Biochemist: Our target is a DUF4265 domain-containing protein from Stieleria varia, and the binder is a 63-residue minibinder.
Target sequence: MTSKTNGLFGNRRSGNLPKAANMSAKKKRADSQKHWVKINFALEQEDGYPPVSSESVWASQASDGTLKIESIPFFTDEATFQDSVAVTDEEGELWFDELIEESDNSLIWIIFMESDGQEVIDDLEAAGCDVERCNESQCAVNIPKNVRLKKIRKLLDQYAHNDELDYAEPILRQGQ
Starting binder: RRRRSLPEFAALRRFVAKLQLAREAIGGELVTRAERTDDEVRFSAYDVDDGDTLVAEHVARLR

Predicted structure:
Amino acid sequence: MTSKTNGLFGNRRSGNLPKAANMSAKKKRADSQKHWVKINFALEQEDGYPPVSSESVWASQASDGTLKIESIPFFTDEATFQDSVAVTDEEGELWFDELIEESDNSLIWIIFMESDGQEVIDDLEAAGCDVERCNESQCAVNIPKNVRLKKIRKLLDQYAHNDELDYAEPILRQGQ
Amino acid sequence: RRRRSLPEFAALRRFVAKLQLAREAIGGELVTRAERTDDEVRFSAYDVDDGDTLVAEHVARLR
Repeated sequence: MTSKTNGLFGNRRSGNLPKAANMSAKKKRADSQKHWVKINFALEQEDGYPPVSSESVWASQASDGTLKIESIPFFTDEATFQDSVAVTDEEGELWFDELIEESDNSLIWIIFMESDGQEVIDDLEAAGCDVERCNESQCAVNIPKNVRLKKIRKLLDQYAHNDELDYAEPILRQGQ
Repeated sequence: RRRRSLPEFAALRRFVAKLQLAREAIGGELVTRAERTDDEVRFSAYDVDDGDTLVAEHVARLR
């Protein structure tokens, strides 16, 4: 039996595009004053991972030129959802340059080792988080400011105690 | 416990990528193991249907 290697871990189609429904709702509210652009984040590859050298996220550009992240990043830890950032323009491609203003959102990355993770994702969304799956075993989680980090940690730690997942907290913005 | 530091999580991600390739190639049952010391983490997977042959592994220094 010949096996195929398509769909490798971390090999996301077309980068980190927002889900269509989320894009549509945000775009509708802001159409008169915003442009949607892609911002690229360079990724440091080591030992063949990640399988791509950059991660693209969607951003909105306000009339004053401010760029605000609208995706939940999966690989980069330099900025997250709703952060304001500066970019450099290289022949029409925008590259992350500098974090200008932090949002109050936190970023968590999860790997599901012994389950498909859907129960965990459902619980996170019920608690008020936004979740994007990268593949069958991994997701990125946005924790809005009105969702308490301690609550999310407790939820995840219960599953982690049963060896169902591992997680990291690349960006923490909730203080209390 | 499974709230991983960023270096540990990166190592786990590299292992999971290798594990996914092994699962696609072999199609059989795999068993995983993780071992950690103060300086190092090792993740490994074995093909139960082929005499517990090692089929994926990643070792990373933590410092």
How does the starting design sit?

Structural biologist: The binder's N-terminal loop runs beside target residues D157, D163, D166 and Y167. R2 and R4 form salt bridges with D166, and both pair backbone to backbone with Y167. The first helix then lays F9 over target W109, I110 and I111, with L12 near I111 and D166. R13 reaches Q138 and the backbone of F74, while R14 pairs with E46. All of this is modelled: every effect we discuss is an interface score from a structure predictor, with no experiment behind it.

Biochemist: Take R4L with I26T. R4 has that salt bridge with D166, while I26 has no steady target contact. What happens?

Structural biologist: The pair is predicted to stabilize the complex, so this variant becomes the parent. L4 keeps the backbone pairing with Y167 and still rests against D166, without the salt bridge. Leucine probably suits the nonpolar part of this surface, though I26T changes alongside it.

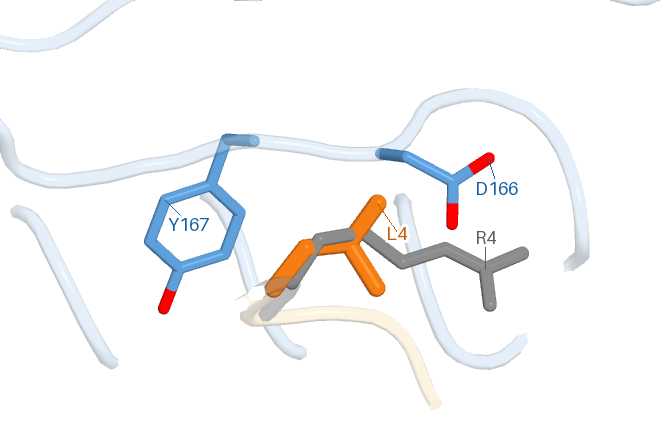
Close-up of R4L, with the old side chain in gray, the new one in orange and target residues D166 and Y167 in blue. These views use one predicted model apiece and draw its polar contacts as dashes; some don't hold up in repeat predictions, and the text doesn't count them.

Biochemist: Next, L4F, R13S and V16L together. L4 lies on D166, R13 lies against Y49, F75 and W109 and hydrogen-bonds to Q138 and the F74 backbone, and V16 meets I111 and M113.

Structural biologist: The modelled interface deteriorates sharply, and the parent stays. The model gives no trustworthy placement for the new side chains, so there are no contacts to interpret. Serine is much smaller than arginine and probably cannot span the same surface, but the three effects can't be separated.

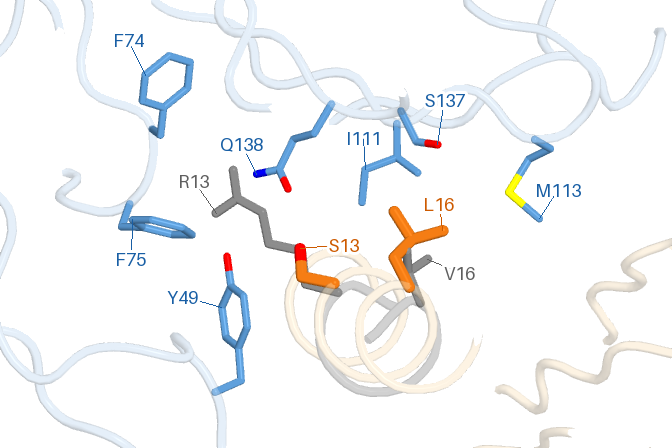
Close-up of R13S and V16L beside target residues Y49, F74, F75, I111, M113, S137 and Q138.

Biochemist: What about R3S, R13F and T32V? R3 has a salt bridge with D157 but sits near the like-charged R153. R13 has the contacts you just described, and T32 only grazes M113 and E114.

Structural biologist: This variant ranks better than the parent and replaces it. The pose shifts: F13 now rests on Y49, P51 and I111, S3 hydrogen-bonds to E169, and V32 meets M113 and E114. An aromatic ring plausibly suits the nonpolar surface under F13, but the gain belongs to the trio.

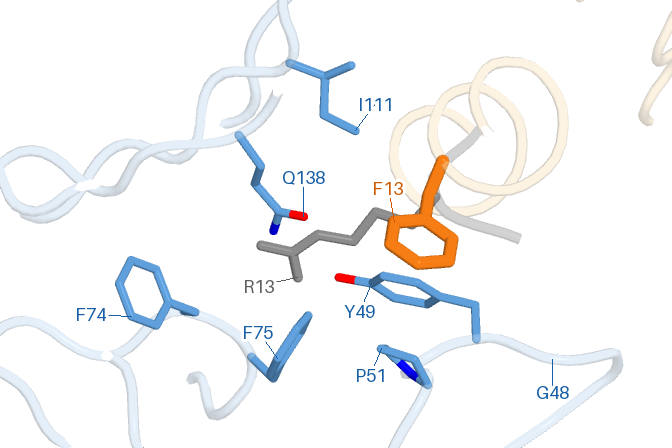
Close-up of R13F beside target residues G48, Y49, P51, F74, F75, I111 and Q138.

Biochemist: Now R1L with A34H. R1 is loosely placed near D157, and A34 makes a backbone hydrogen bond to D163.

Structural biologist: Together they are predicted to destabilize the complex, so the parent is kept. L1 finds no steady contact. H34 gains a hydrogen bond to D166, but the one to D163 disappears. Losing a positive charge near acidic residues may contribute.

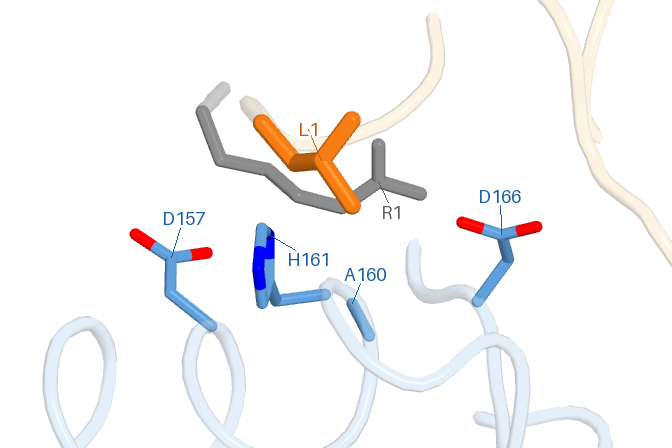
Close-up of R1L beside target residues D157, A160, H161 and D166.

Biochemist: And S5T, Q20N and A34P? S5 and Q20 have no steady contacts, while A34 still has its backbone bond to D163.

Structural biologist: The calculation disfavors the trio, and the parent stands. R1 and R36 gain salt bridges with D163, yet R23 loses its bond to the M113 backbone and V32 pulls away from M113. With gains and losses mixed, the contacts don't settle the cause.

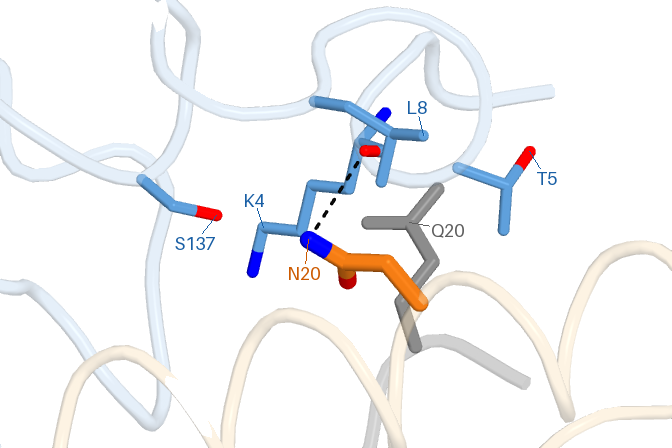
Close-up of Q20N beside target residues K4, T5, L8 and S137.

Biochemist: Then R14A with L21A. R14 forms a salt bridge with D47 and hydrogen-bonds to the backbone of E46 and D47. L21 touches nothing on the target.

Structural biologist: The modelled interface improves, and this variant becomes the parent. Neither alanine makes a steady target contact, so the visible contacts do not explain the gain. R14's polar contacts appear dispensable, at least when L21A is present.

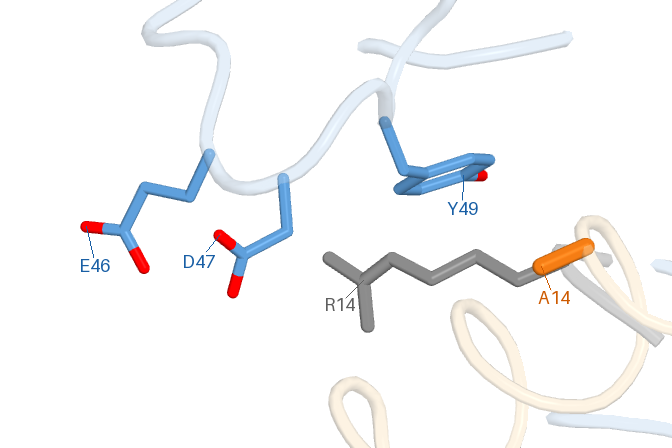
Close-up of R14A beside target residues E46, D47 and Y49.

Biochemist: Back to the loop: R1S and R2K. R1 lies on D157 and A160 with a salt bridge to D166, and R2 sits loosely by D166.

Structural biologist: That pair is predicted to be very harmful, so the parent is unchanged. S1 hydrogen-bonds to Y167, and K2 moves onto D157. L4 loses Y167, and A34 loses its bond to D163. Serine has no charge to pair with D166, a likely part of the cost.

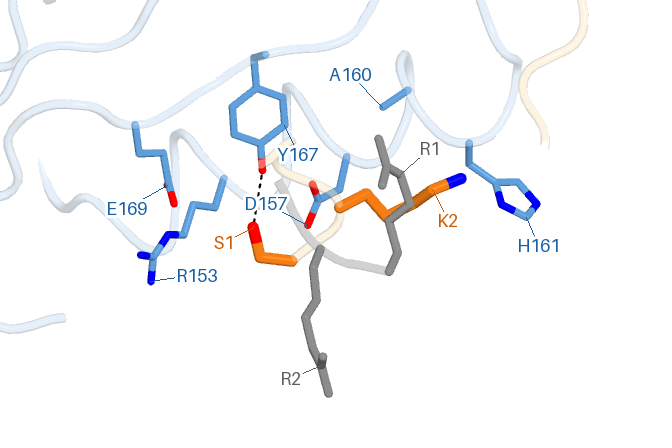
Close-up of R1S and R2K beside target residues R153, D157, A160, H161, Y167 and E169.

Biochemist: How about L4R and V32Y? L4 touches D166 and Y167, while V32 covers M113 and E114 and hydrogen-bonds to E114 through its backbone.

Structural biologist: The variant ranks far worse, and the parent holds. R4 does form a salt bridge with D166, and Y32 hydrogen-bonds to E114, but the nonpolar contacts with Y167 and M113 are gone. Those losses may outweigh the polar gains, though the two substitutions aren't separated.

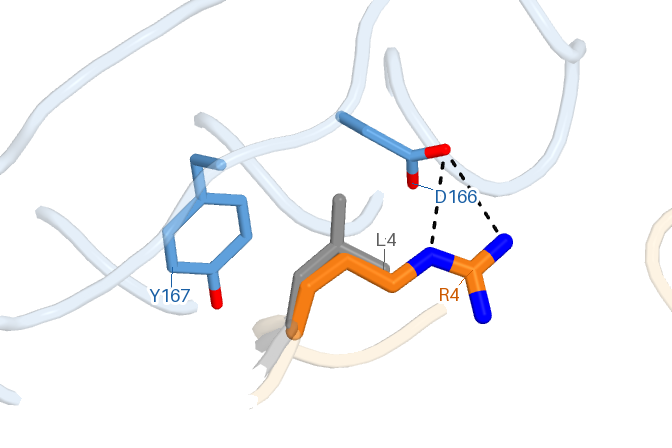
Close-up of L4R beside target residues D166 and Y167.

Biochemist: V16I and L30A next. V16 rests on I111, and L30 is only near E114.

Structural biologist: The calculation strongly disfavors them, leaving the parent in place. I16 turns to M113 instead of I111, A30 stays only near E114, and R23 loses its bond to the M113 backbone. Isoleucine's extra bulk may fit poorly, but L30A could share the blame.

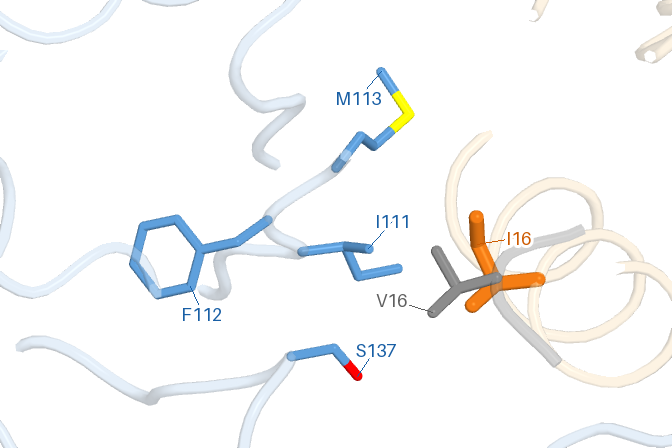
Close-up of V16I beside target residues I111, F112, M113 and S137.

Biochemist: Does L4R fare differently alongside A34R? L4 still touches D166 and Y167, and A34 has its backbone bond to D163.

Structural biologist: No, this too is predicted to destabilize the complex severely, and the parent remains. Neither arginine has a dependable modelled position. Nearby acidic residues might seem welcoming, so the cause stays open.

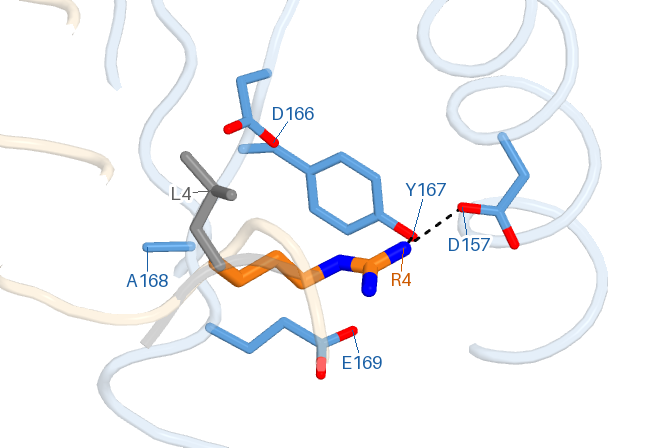
Close-up of L4R beside target residues D157, D166, Y167, A168 and E169.

Biochemist: Consider A10R, Q20R and R33A. A10 lies against Y49, Q20 is close to S137, and R33 is close to D163.

Structural biologist: The modelled interface worsens greatly, and we keep the parent. R10 adds a salt bridge with E46, and R20 a hydrogen bond to S137, whereas A33 touches nothing. Removing R33's positive charge near D163 may hurt, but the contacts don't account for so large a drop.

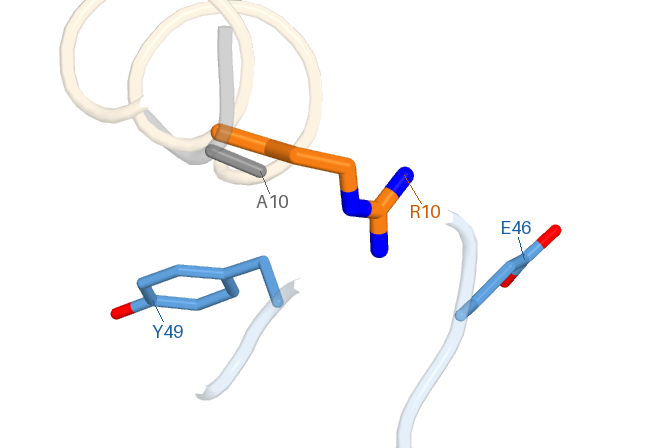
Close-up of A10R beside target residues E46 and Y49.

Biochemist: And R2F with L12R? R2 is loosely near D166, while L12 nestles among I111, M113 and D166.

Structural biologist: They are predicted to be very harmful together, so the parent survives. F2 covers D157, A160 and H161, and R12 gains a salt bridge with D166, but S3 loses its bond to E169. Placing a charge against nonpolar I111 and M113 is probably costly.

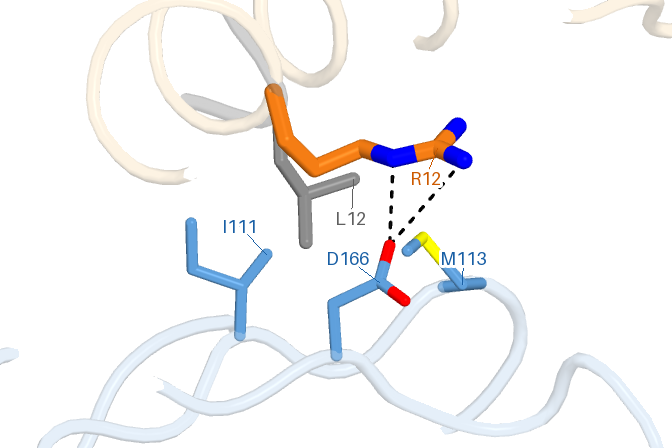
Close-up of L12R beside target residues I111, M113 and D166.

Biochemist: Position 16 again: V16L, with Q20I. V16 rests on I111, and Q20 is near S137.

Structural biologist: This variant ranks below the parent, which stays. L16 has only loose contact with I111, M113 and S137, and I20 has none. Larger side chains at 16 may simply fit less well, while isoleucine cannot offer S137 a polar partner.

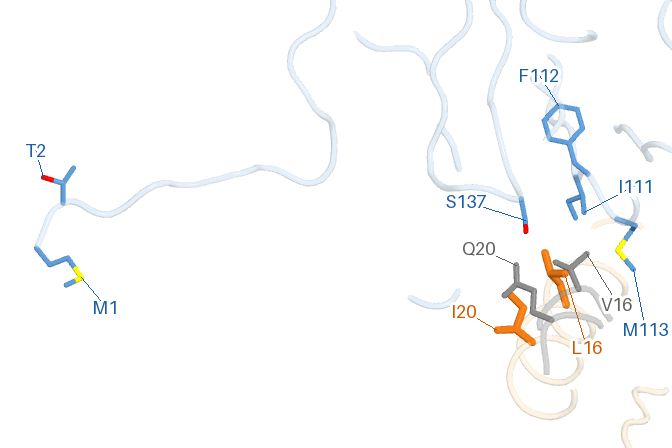
Close-up of V16L and Q20I beside target residues M1, T2, I111, F112, M113 and S137.

Biochemist: Now Q20N and A34P without S5T. Q20 is near S137, and A34 has the backbone bond to D163.

Structural biologist: The pair is favored by the calculation and becomes part of the parent. N20 hydrogen-bonds to S137, P34 rests on D163, and R36 forms a salt bridge with D166. Asparagine's polar side chain suits S137. S5T may have hurt the earlier trio, but that parent also lacked R14A and L21A.

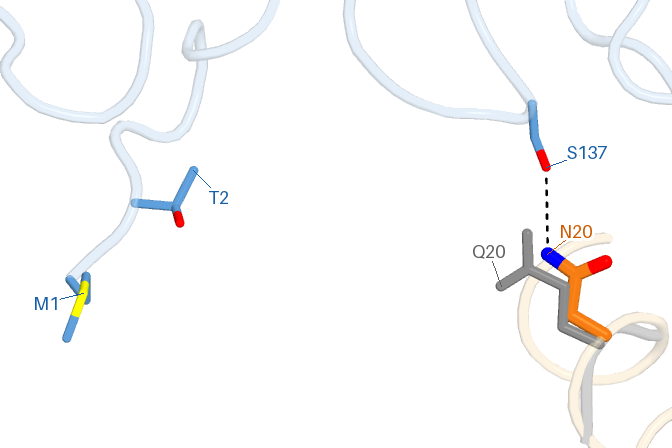
Close-up of Q20N beside target residues M1, T2 and S137.

Biochemist: What do F9I and F13Y do? F9 covers Y49, W109, I110, I111 and A168, and F13 covers Y49, P51 and I111.

Structural biologist: The complex is predicted to be strongly destabilized, so the parent stays. The model no longer places either side chain reliably. Isoleucine lacks an aromatic ring, and tyrosine brings a polar hydroxyl to a largely nonpolar patch; either could matter.

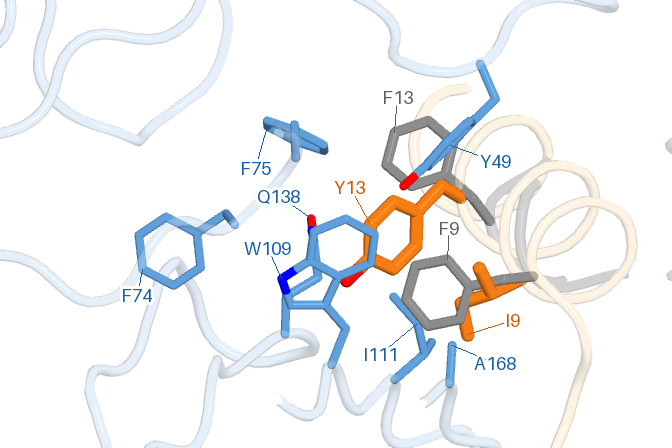
Close-up of F13Y and F9I beside target residues Y49, F74, F75, W109, I111, Q138 and A168.

Biochemist: And S3A with L4V? S3 touches Y167 and hydrogen-bonds to E169, and L4 spans D166 and Y167.

Structural biologist: The pair is predicted to be harmful, and the parent is retained. A3 cannot make the side-chain hydrogen bond to E169, and the smaller V4 loses its contact with Y167, though its backbone pairing there survives. Both losses are plausible contributors.

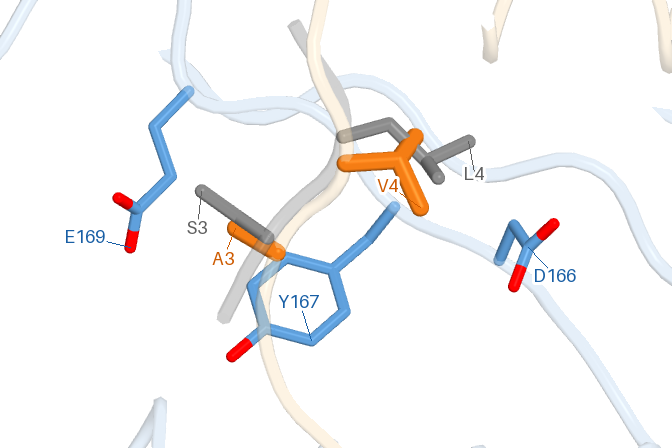
Close-up of L4V and S3A beside target residues D166, Y167 and E169.

Biochemist: So which design ends up on top?

Structural biologist: The parent carrying R3S, R4L, R13F, R14A, Q20N, L21A, I26T, T32V and A34P. It ranks far better than the starting design, and its modelled interface is confident.
Final binder: RRSLSLPEFAALFAFVAKLNAAREATGGELVVRPERTDDEVRFSAYDVDDGDTLVAEHVARLR

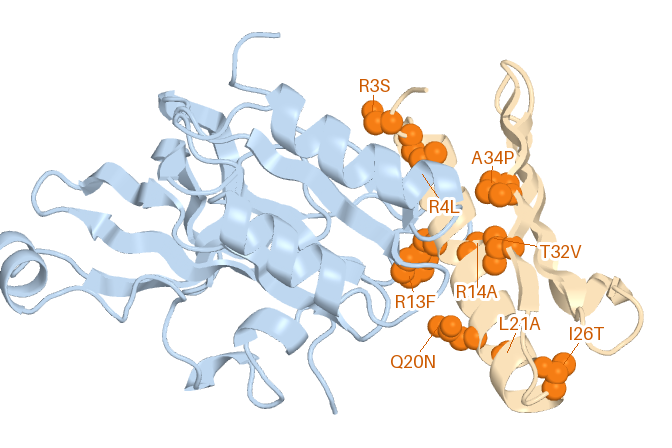
The whole final complex, with the target in pale blue, the binder in pale orange and the side chains that differ from the start as orange spheres.

Biochemist: What does this target want from a binder?

Structural biologist: The predictions favor a nonpolar helix face: phenylalanine at 9 and 13, leucine at 12 and valine at 16, covering the target's Y49, P51, W109, I111 and M113. Every larger residue tried at 16 ranks worse, always with other changes. A small alanine at 10 also belongs here, against Y49.

In the loop, the predictions favor arginine at 1 facing D157 and D166, serine at 3 for E169, and leucine at 4 beside D166 and Y167. Arginine, phenylalanine and valine at 4 all appear in lower-ranked variants. Along the edge, asparagine at 20 suits S137, valine at 32 suits M113, and proline at 34 works beside D163 in the final background.

What to avoid is charge for its own sake: new salt bridges at 4, 10 and 12 accompany large predicted losses, and R14's proves expendable. Most substitutions came in groups, though, so these are leanings, not isolated effects, and whether the design really binds remains unknown.